Nanobody variants against a DUF559 domain-containing protein

Target, a DUF559 domain-containing protein from Alphaproteobacteria: MPARVEKSKTAFARSLRRRMTTAEEMLWRALRGKKFANLKFRRQVPIGRFVVDFLCVERRFVVELDGAPHEALEQQDHDALRDAYLRERGYRILRLKNDVVIGGGDIALDMIREAIMQGE

Starting nanobody, numbered sequentially along the chain: QVQLVESGGGLVQAGGSLRLSCAASGFTVSSYSMGWYRQAPGKQRELVAAILPSGKTQYADFVKGRFTISRGNAKNTVYLQMNSLSVEDTAVYYCATLGLSGTRDRDKAYWGQGTQVTVSS

Backbone model:
């Protein structure tokens, strides 16, 4: 019982990390070097006590990937505080599902483009 | 609070058509990116079609012009018209929000319970 449960839980956790890493790398390849709309994105950016997945500094626009393992474990109150903190400081936030990034072709980029332009 | 309810699935002969509906409550569908996913037994869930707030649509390559995503403003509902169905389209189909946030709410991806589509030869 314990050994089977541990293996199952560990395998599940590894699967979640692989999908998150894959989604992060795919999105970063599309965003880096101003390839996306000639906008500069940075990844893993500290803002106050929080670290955001991707940030476009000039538009104060944050992109977050949904499904990070630690995010799932600690998340509901922390997410509300994080979002309030960021929005109070003028950041806009788009949260994307990993599946949209991995399996959606260009749709994640279109979603980012439309969300960034909404504030204009 | 957000709820998505799919309907319109069923058994259909190859070459046939089905129209799936996704009734939404708790938000306005035209304000969110909406999508249809499918999952066959033993396979990963895959995006089928998406519609963005602007009305722009995108489709997976396997759709090949056979499906059309749309939305009905008055009914707060997203549709997937599925034509020229083949056995390879057999799956549970899910409606989902894809992730634009509201003004103060955390952007959440919600899923419906799914509707079974079975294509027989």
């Amino acid at each position: 019982m314990p050994a089977r449960v541990e293996k199952s839980k560990t395998a599940f956790a590894r699967s979640l990390r692989r999908r998150m890493t894959t989604a992060e790398e795919m999105l970063w390849r599309a965003l880096r070097g101003k390839k996306f709309a000639n906008l500069k994105f940075r990844r893993q950016v500290p803002i106050g006590r929080f670290v955001v997945d991707f940030l476009c500094v000039e538009r104060r626009f944050v992109v977050e990937l949904d499904g990070a393992p630690h995010e799932a474990l600690e998340q509901q109150d922390h997410d509300a505080l994080r979002d309030a903190y960021l929005r109070e400081r003028g950041y806009r936030i788009l949260r994307l599902k990993n599946d949209v990034v991995i399996g959606g072709g260009d749709i994640a980029l279109d979603m980012i483009r439309e969300a960034i332009m909404q504030g204009e | 609070q957000v709820q998505l309810v799919e309907s319109g699935g069923g058994l259909v002969q190859a070459g046939g058509s089905l129209r799936l509906s996704c009734a939404a409550s708790g938000f306005t569908v035209s304000s969110y990116s909406m999508g249809w996913y499918r999952q066959a037994p033993g396979k990963q869930r895959e995006l089928v079609a998406a519609i963005l707030p602007s009305g722009k649509t995108q489709y997976a390559d396997f759709v090949k012009g056979r499906f059309t995503i749309s939305r009905g403003n008055a009914k707060n509902t997203v549709y997937l018209q599925m034509n020229s169905l083949s056995v390879e389209d057999t799956a549970v189909y899910y409606c989902a929000t894809l992730g634009l946030s509201g003004t103060r709410d955390r952007d959440k991806a919600y899923w419906g319970q799914g509707t079974q589509v079975t294509v027989s030869s």

All structures and binding effects described here are predicted by computation rather than measured in a laboratory.

1. What happens when the binder's Gln58, in CDR2, changes to Asn? Prediction: The change is computed to be about neutral, so the starting design remains the reference. Like glutamine, the shorter amide rests against target Ile107 and hydrogen-bonds to target Asp110. It loses the hydrogen bond to the Ile107 backbone, apparently at little cost.

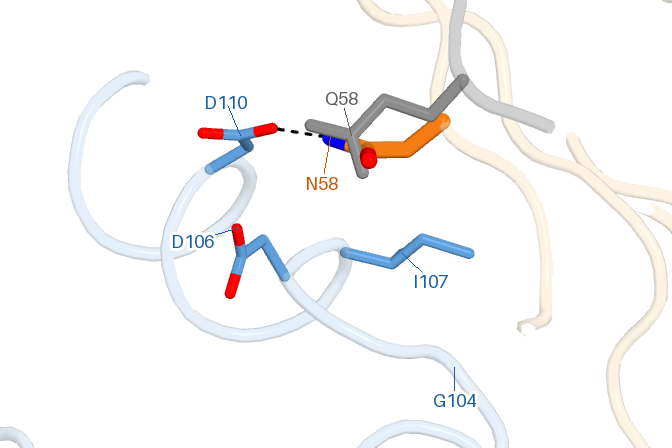
Gln58 to Asn, with the old side chain in gray, the new one in orange, and target Gly104, Asp106, Ile107 and Asp110 in blue. These views use one predicted model apiece and draw its polar contacts as dashes; the discussion ignores those that don't recur across predictions.

2. What about Gln58 to Thr at the same binder position? Prediction: This variant is predicted to bind worse and is set aside. It cannot be placed reliably on the target, so the fate of glutamine's contacts is unknown. Threonine is short and branches next to the backbone, which may make target Ile107 and Asp110 harder to reach.

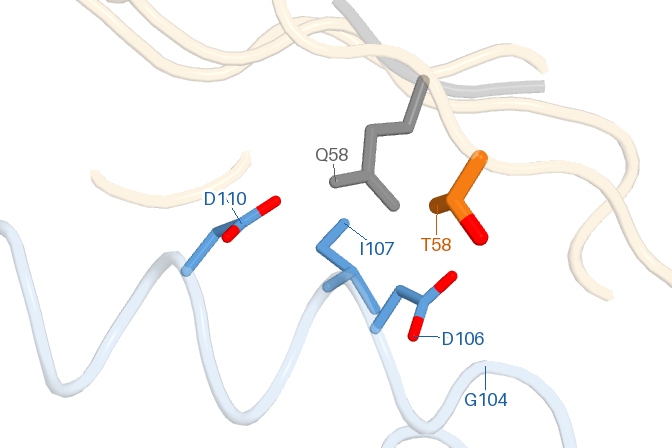
Gln58 to Thr, with target Gly104, Asp106, Ile107 and Asp110.

3. How does the binder fare with Leu52 to Trp in CDR2 and Asp107 to Leu in CDR3? Prediction: The pair is predicted to impair binding, and the reference stands. Leu52 lies against a target helix at Ile107, Asp110, Met111 and Glu114, whereas binder Asp107 only grazes target Arg95. The variant has no dependable bound model. Tryptophan may crowd the helix, but either change could be responsible.

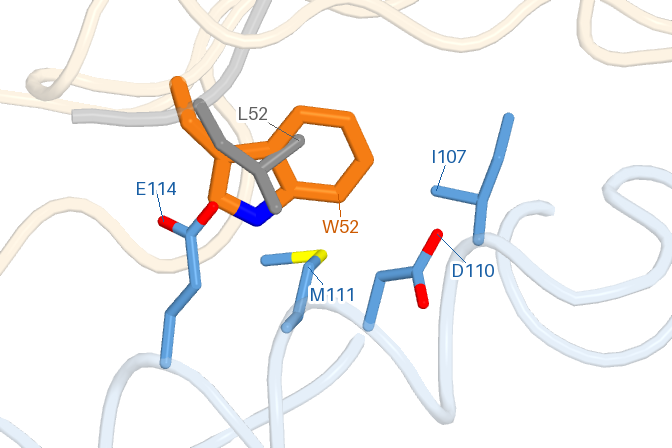
Leu52 to Trp, with target Ile107, Asp110, Met111 and Glu114.

4. What does Ser101 to Leu do in the binder's CDR3? Prediction: Predicted affinity hardly moves, and serine stays. Serine brushes target Ile93, while leucine reaches target Phe61 and Ala115. These nonpolar partners suit leucine, so the contacts alone do not explain the lack of gain.

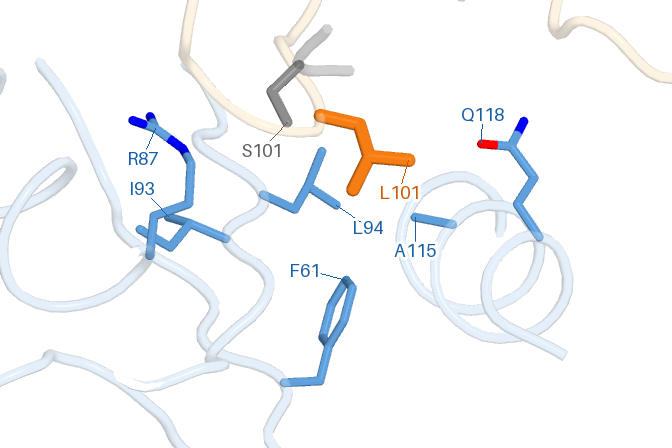
Ser101 to Leu, with target residues including Phe61, Ile93 and Ala115.

5. What follows from Pro53 to Gly in the binder's CDR2? Prediction: Predicted affinity falls, so proline is retained. Its marginal contact with target Glu114 explains little, and the variant's placement is uncertain. Proline restricts a backbone while glycine frees it, so the loop may hold neighboring Leu52 and Ser54 less firmly in position.

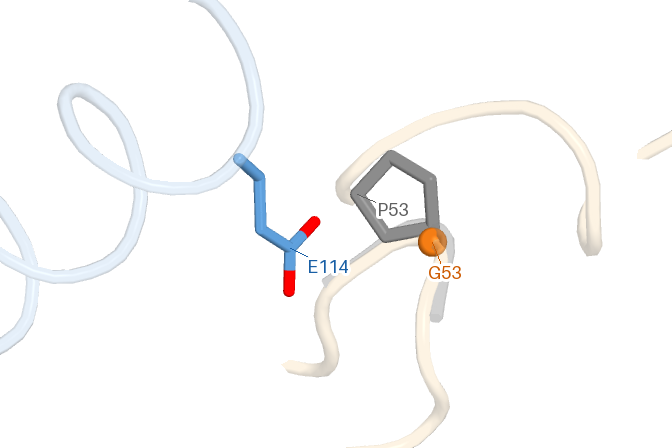
Pro53 to Gly, with target Glu114.

6. How does the binder respond to Gln58 to Trp? Prediction: The change is predicted to improve binding, and this variant becomes the reference. Tryptophan gives up glutamine's hydrogen bonds to target Ile107 and Asp110, but lies across target Gly103, Gly104 and Ile107 and hydrogen-bonds to the Gly104 backbone. Glycines leave the main chain exposed, which plausibly suits a broad, flat ring. The binder also shifts, separating its Leu98 from target Val100 and its Trp111 from target Lys97.

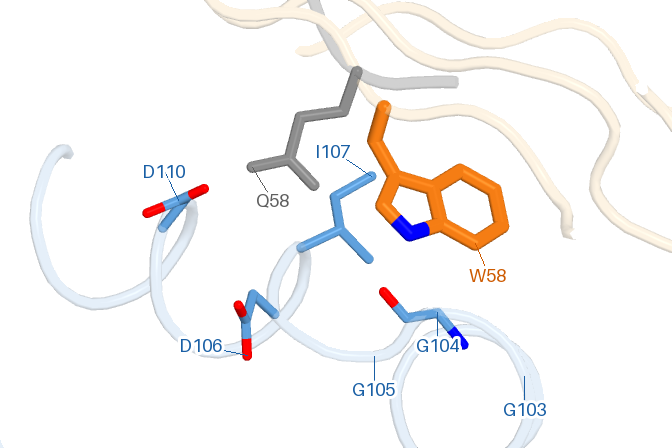
Gln58 to Trp, with target residues including Gly103, Gly104, Ile107 and Asp110.

7. What comes of pairing Leu100 to Ile with Thr103 to Arg in the binder's CDR3? Prediction: Together they are computed to be favorable, and both enter the reference. Leu100 only skims target Ile93 and Leu94, whereas Ile100 makes a main-chain hydrogen bond with the backbone of target Arg95, in a strand. Thr103 lightly touches target Arg87 and Ile93, and Arg103 finds no lasting partner. The binder shifts again, bringing its Tyr37 against target Asp99 and its Leu98 back to target Val100. Better seating along the strand may be the cause, though neither change can be credited alone.

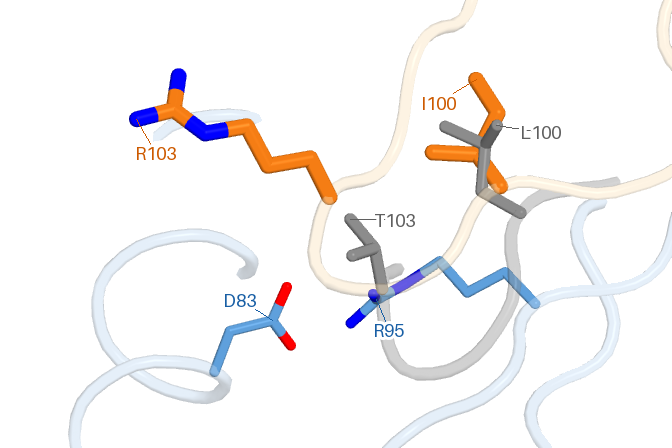
Leu100 to Ile and Thr103 to Arg, with the two binders overlaid beside target Asp83 and Arg95.

8. What if the same loop takes Gly99 to Ala and Ser101 to Glu? Prediction: Predicted affinity rises, and both changes carry forward. Glycine has only faint contact with target Arg95, Leu96 and Met111, while alanine settles against target Leu94 and Leu96. Glutamate replaces serine's glancing contacts at target Arg87 and Ile93 with a salt bridge to target Arg92. The added nonpolar contact, the charge pairing or both may contribute.

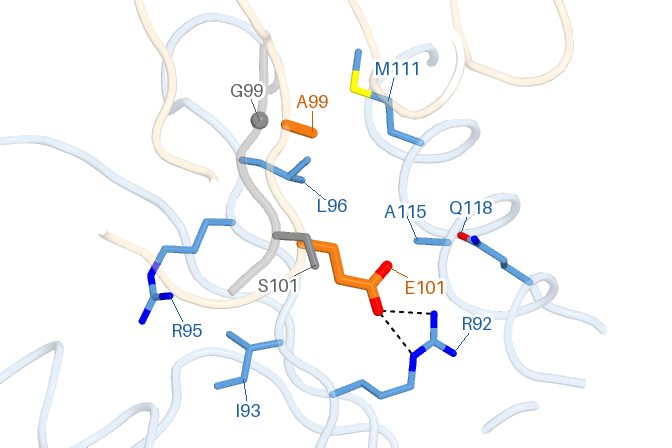
Gly99 to Ala and Ser101 to Glu, with target residues including Arg92, Ile93 and Leu96.

9. What is the effect of the binder changes Ser54 to His in CDR2 and Leu98 to Trp in CDR3? Prediction: The variant is predicted to bind far worse, and neither change is kept. In the reference, Ser54 hydrogen-bonds to target Glu114, while Leu98 pairs its backbone with that of target Lys97 and fits against target Val100 and Met111. No trustworthy bound arrangement emerges for the variant. Both replacements are larger, so crowding at either site is possible.

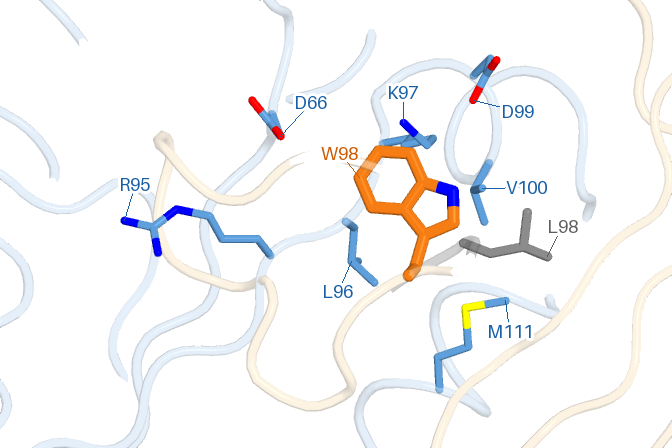
Leu98 to Trp, overlaid on the reference, with target residues including Lys97, Val100 and Met111.

10. How does Gly102 to Ile in CDR3 affect the binder? Prediction: This design is predicted to bind better and takes over as the reference. Glycine scarcely meets target Arg87 and Ile93. Isoleucine rests on target Asp83 and Ile93 and forms a backbone-to-backbone hydrogen bond with the latter. Its branched side chain favors an extended backbone, which may help it follow the target strand. Elsewhere, binder Leu47 and Ala99 gain contact with target Val100 and Met111 respectively, and binder Asp105 forms a salt bridge with target Arg87. Binder Tyr37 loses a hydrogen bond to target Asp99.

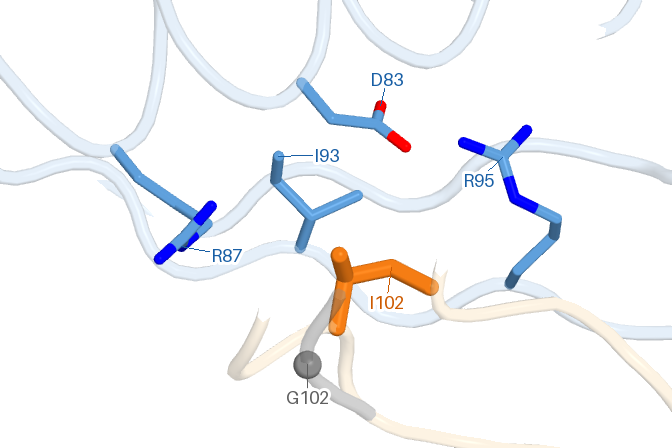
Gly102 to Ile, with target Asp83, Arg87, Ile93 and Arg95.

11. What about Ala109 to Met, later in the binder's CDR3? Prediction: The change is computed to be favorable and joins the reference. Alanine hardly reaches target Asp66 and Lys97, while methionine lies against Lys97, perhaps using the nonpolar stem of the lysine. Binder Ala99 loses its contact with target Met111.

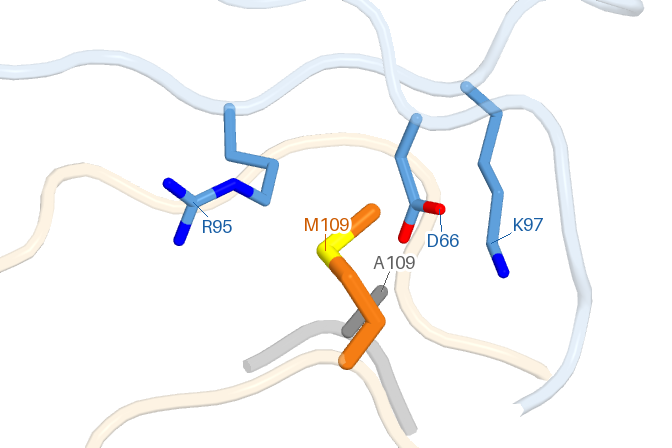
Ala109 to Met, with target Asp66, Arg95 and Lys97.

12. What happens with Ser54 to Glu in the binder's CDR2? Prediction: Predicted affinity stays about level, and the reference is unchanged. Glutamate keeps the backbone hydrogen bond to target Glu114 and leans against that residue, but loses serine's side-chain bond and brings two negative charges together. Binder Arg45 gains a salt bridge to target Asp99, while binder Trp111 leaves target Lys97. The gains and losses may cancel.

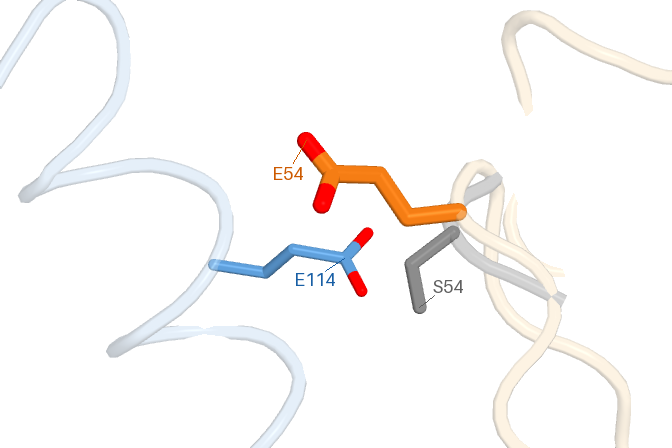
Ser54 to Glu, with the two binders overlaid beside target Glu114.

13. How do Leu98 to Asp and Met109 to Gly act together in the binder's CDR3? Prediction: They are predicted to impair binding severely and are dropped. With no reliable model of this complex, only the old contacts offer clues. Aspartate would put a charge where leucine meets the target's nonpolar Val100 and Met111, and glycine removes the side chain resting on target Lys97. Either could be costly.

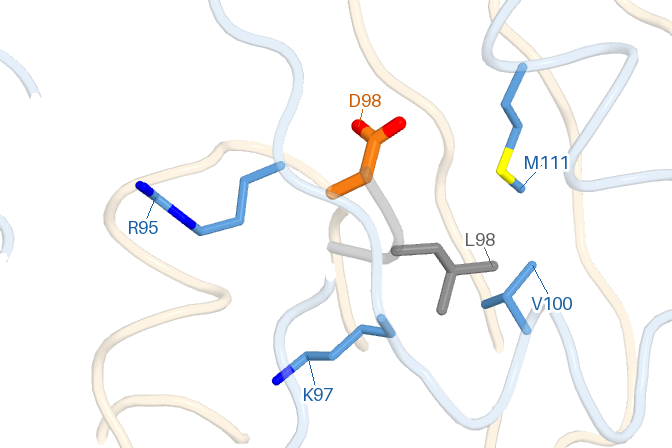
Leu98 to Asp, overlaid on the reference, with target Arg95, Lys97, Val100 and Met111.

14. What does Asp105 to Pro do in the binder's CDR3? Prediction: The variant is predicted to bind about as well as the reference, which stays in place. Proline gives up the salt bridge to target Arg87 and only brushes target Ala80. New links may compensate: the backbone of binder Ile102 hydrogen-bonds to Arg87, and binder Arg45 pairs with target Asp99. Binder Trp111 loses touch with target Lys97.

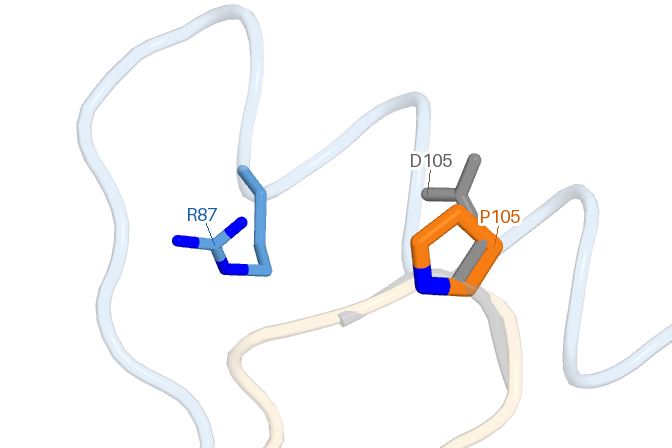
Asp105 to Pro, with target Arg87.

15. What if the binder takes Leu98 to Phe? Prediction: The computed effect is roughly neutral, so leucine remains. Phenylalanine preserves the backbone bond to target Lys97 and the contacts with target Val100 and Met111, suggesting that this patch accepts more than one hydrophobic shape. It also rests on Lys97, which binder Trp111 leaves. Binder Arg45, Ala99 and Met109 gain contacts with target Asp99, Met111 and Asp66 respectively, without a clear net benefit.

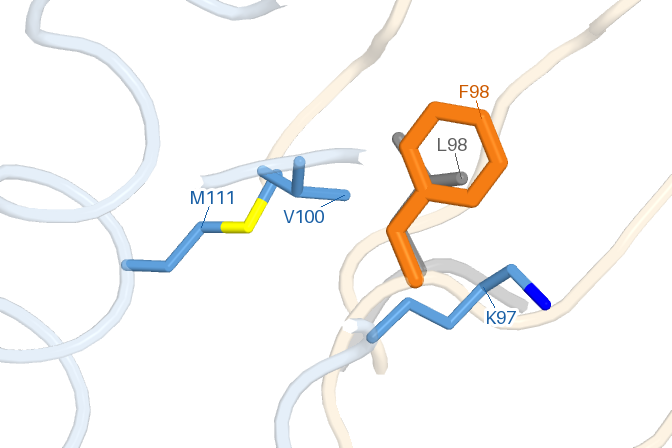
Leu98 to Phe, with target Lys97, Val100 and Met111.

16. How does the binder fare with Leu52 to Arg and Ile102 to Asn? Prediction: Predicted affinity falls sharply, and the reference holds. Arg52 forms salt bridges with target Asp110 and Glu114 but loses leucine's contact with target Ile107. Asn102 keeps the backbone bond to target Ile93 and adds another hydrogen bond there, yet lies against target Arg92 instead of Asp83, Ile93 and Arg95. Binder Glu101 gains contact with target Ala115, while binder Leu47, Ser54 and Lys56 lose interactions with target Val100, Glu114 and Asp110 respectively. The new polar bonds seem a poor trade for nonpolar fit, though the two changes cannot be separated.

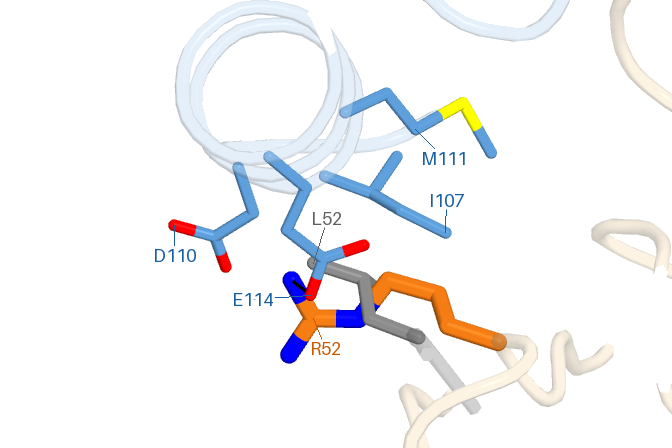
Leu52 to Arg, with target Ile107, Asp110, Met111 and Glu114.

17. What follows from Ile102 to Val in the binder? Prediction: Binding is predicted to be much the same, and isoleucine is kept. Valine retains the contacts with target Asp83 and Ile93, including the backbone bond, but no longer reaches target Arg95. Binder Trp111 also parts from target Lys97. The branched, nonpolar shape that valine shares with isoleucine may be what matters.

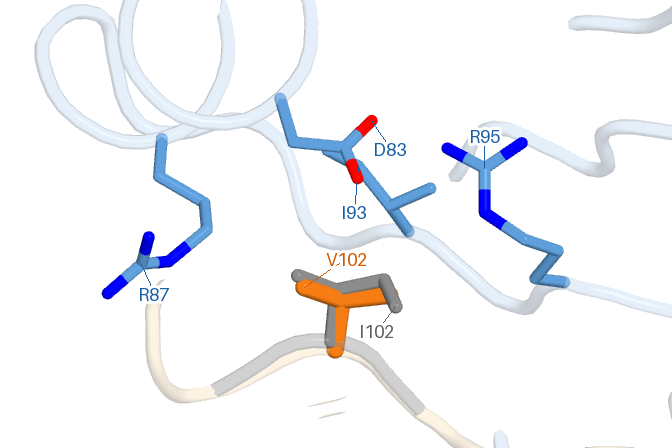
Ile102 to Val, with target Asp83, Arg87, Ile93 and Arg95.

18. What is the effect of Arg103 to Tyr in the binder's CDR3? Prediction: The change is computed to be unfavorable, so arginine stays. In the current reference, its backbone hydrogen-bonds to target Arg87, although its positive charge sits near target Arg92. Tyrosine removes that repulsion but only grazes Arg87, while binder Met109 gains contact with target Leu96. Losing the hydrogen bond may outweigh both benefits.

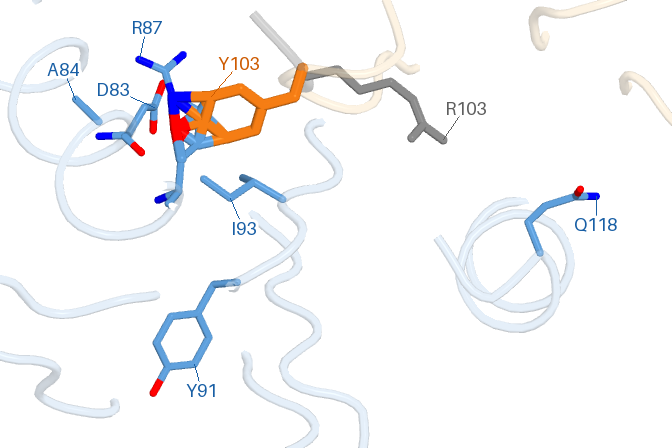
Arg103 to Tyr, with target residues including Asp83, Arg87 and Ile93.

The best design overall is the reference set in step 11, which is predicted to bind far better than the start and has a confidently modelled interface. It carries Gln58 to Trp, Gly99 to Ala, Leu100 to Ile, Ser101 to Glu, Gly102 to Ile, Thr103 to Arg and Ala109 to Met.

Final nanobody: QVQLVESGGGLVQAGGSLRLSCAASGFTVSSYSMGWYRQAPGKQRELVAAILPSGKTWYADFVKGRFTISRGNAKNTVYLQMNSLSVEDTAVYYCATLAIEIRRDRDKMYWGQGTQVTVSS

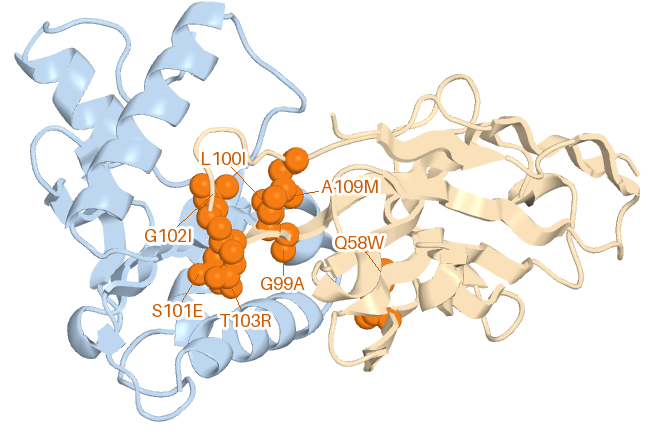
The whole final complex, with the target in pale blue, the binder in pale orange and the side chains that differ from the start as orange spheres.

Against this target, the predictions favor a CDR3 that runs alongside the target strand, with binder positions 98, 100 and 102 making backbone hydrogen bonds to target Lys97, Arg95 and Ile93. The preferred binder side chains there are hydrophobic: Leu or Phe at 98, and Ile or Val at 102. Methionine at 109 suits target Lys97. Binder Ala99 and Glu101, facing target Leu96 and Arg92, are supported as a pair. Binder Ile100 is supported only together with Arg103, and Arg is preferred over Tyr at 103.

In the binder's CDR2, the predictions favor Trp58 over the target's Gly103 and Gly104, Leu52 against the helix bearing target Ile107 and Met111, and proline at 53. Binder Ser54 and Lys56 supply polar partners for target Glu114 and Asp110. The predictions argue against Thr at 58 and Gly at 53. With less certainty, since each is tried only in a pair, they also argue against Trp or Arg at 52, His at 54, Trp or Asp at 98, Asn at 102, Leu at 107 and Gly at 109. Added salt bridges are not expected to make up reliably for lost hydrophobic fit.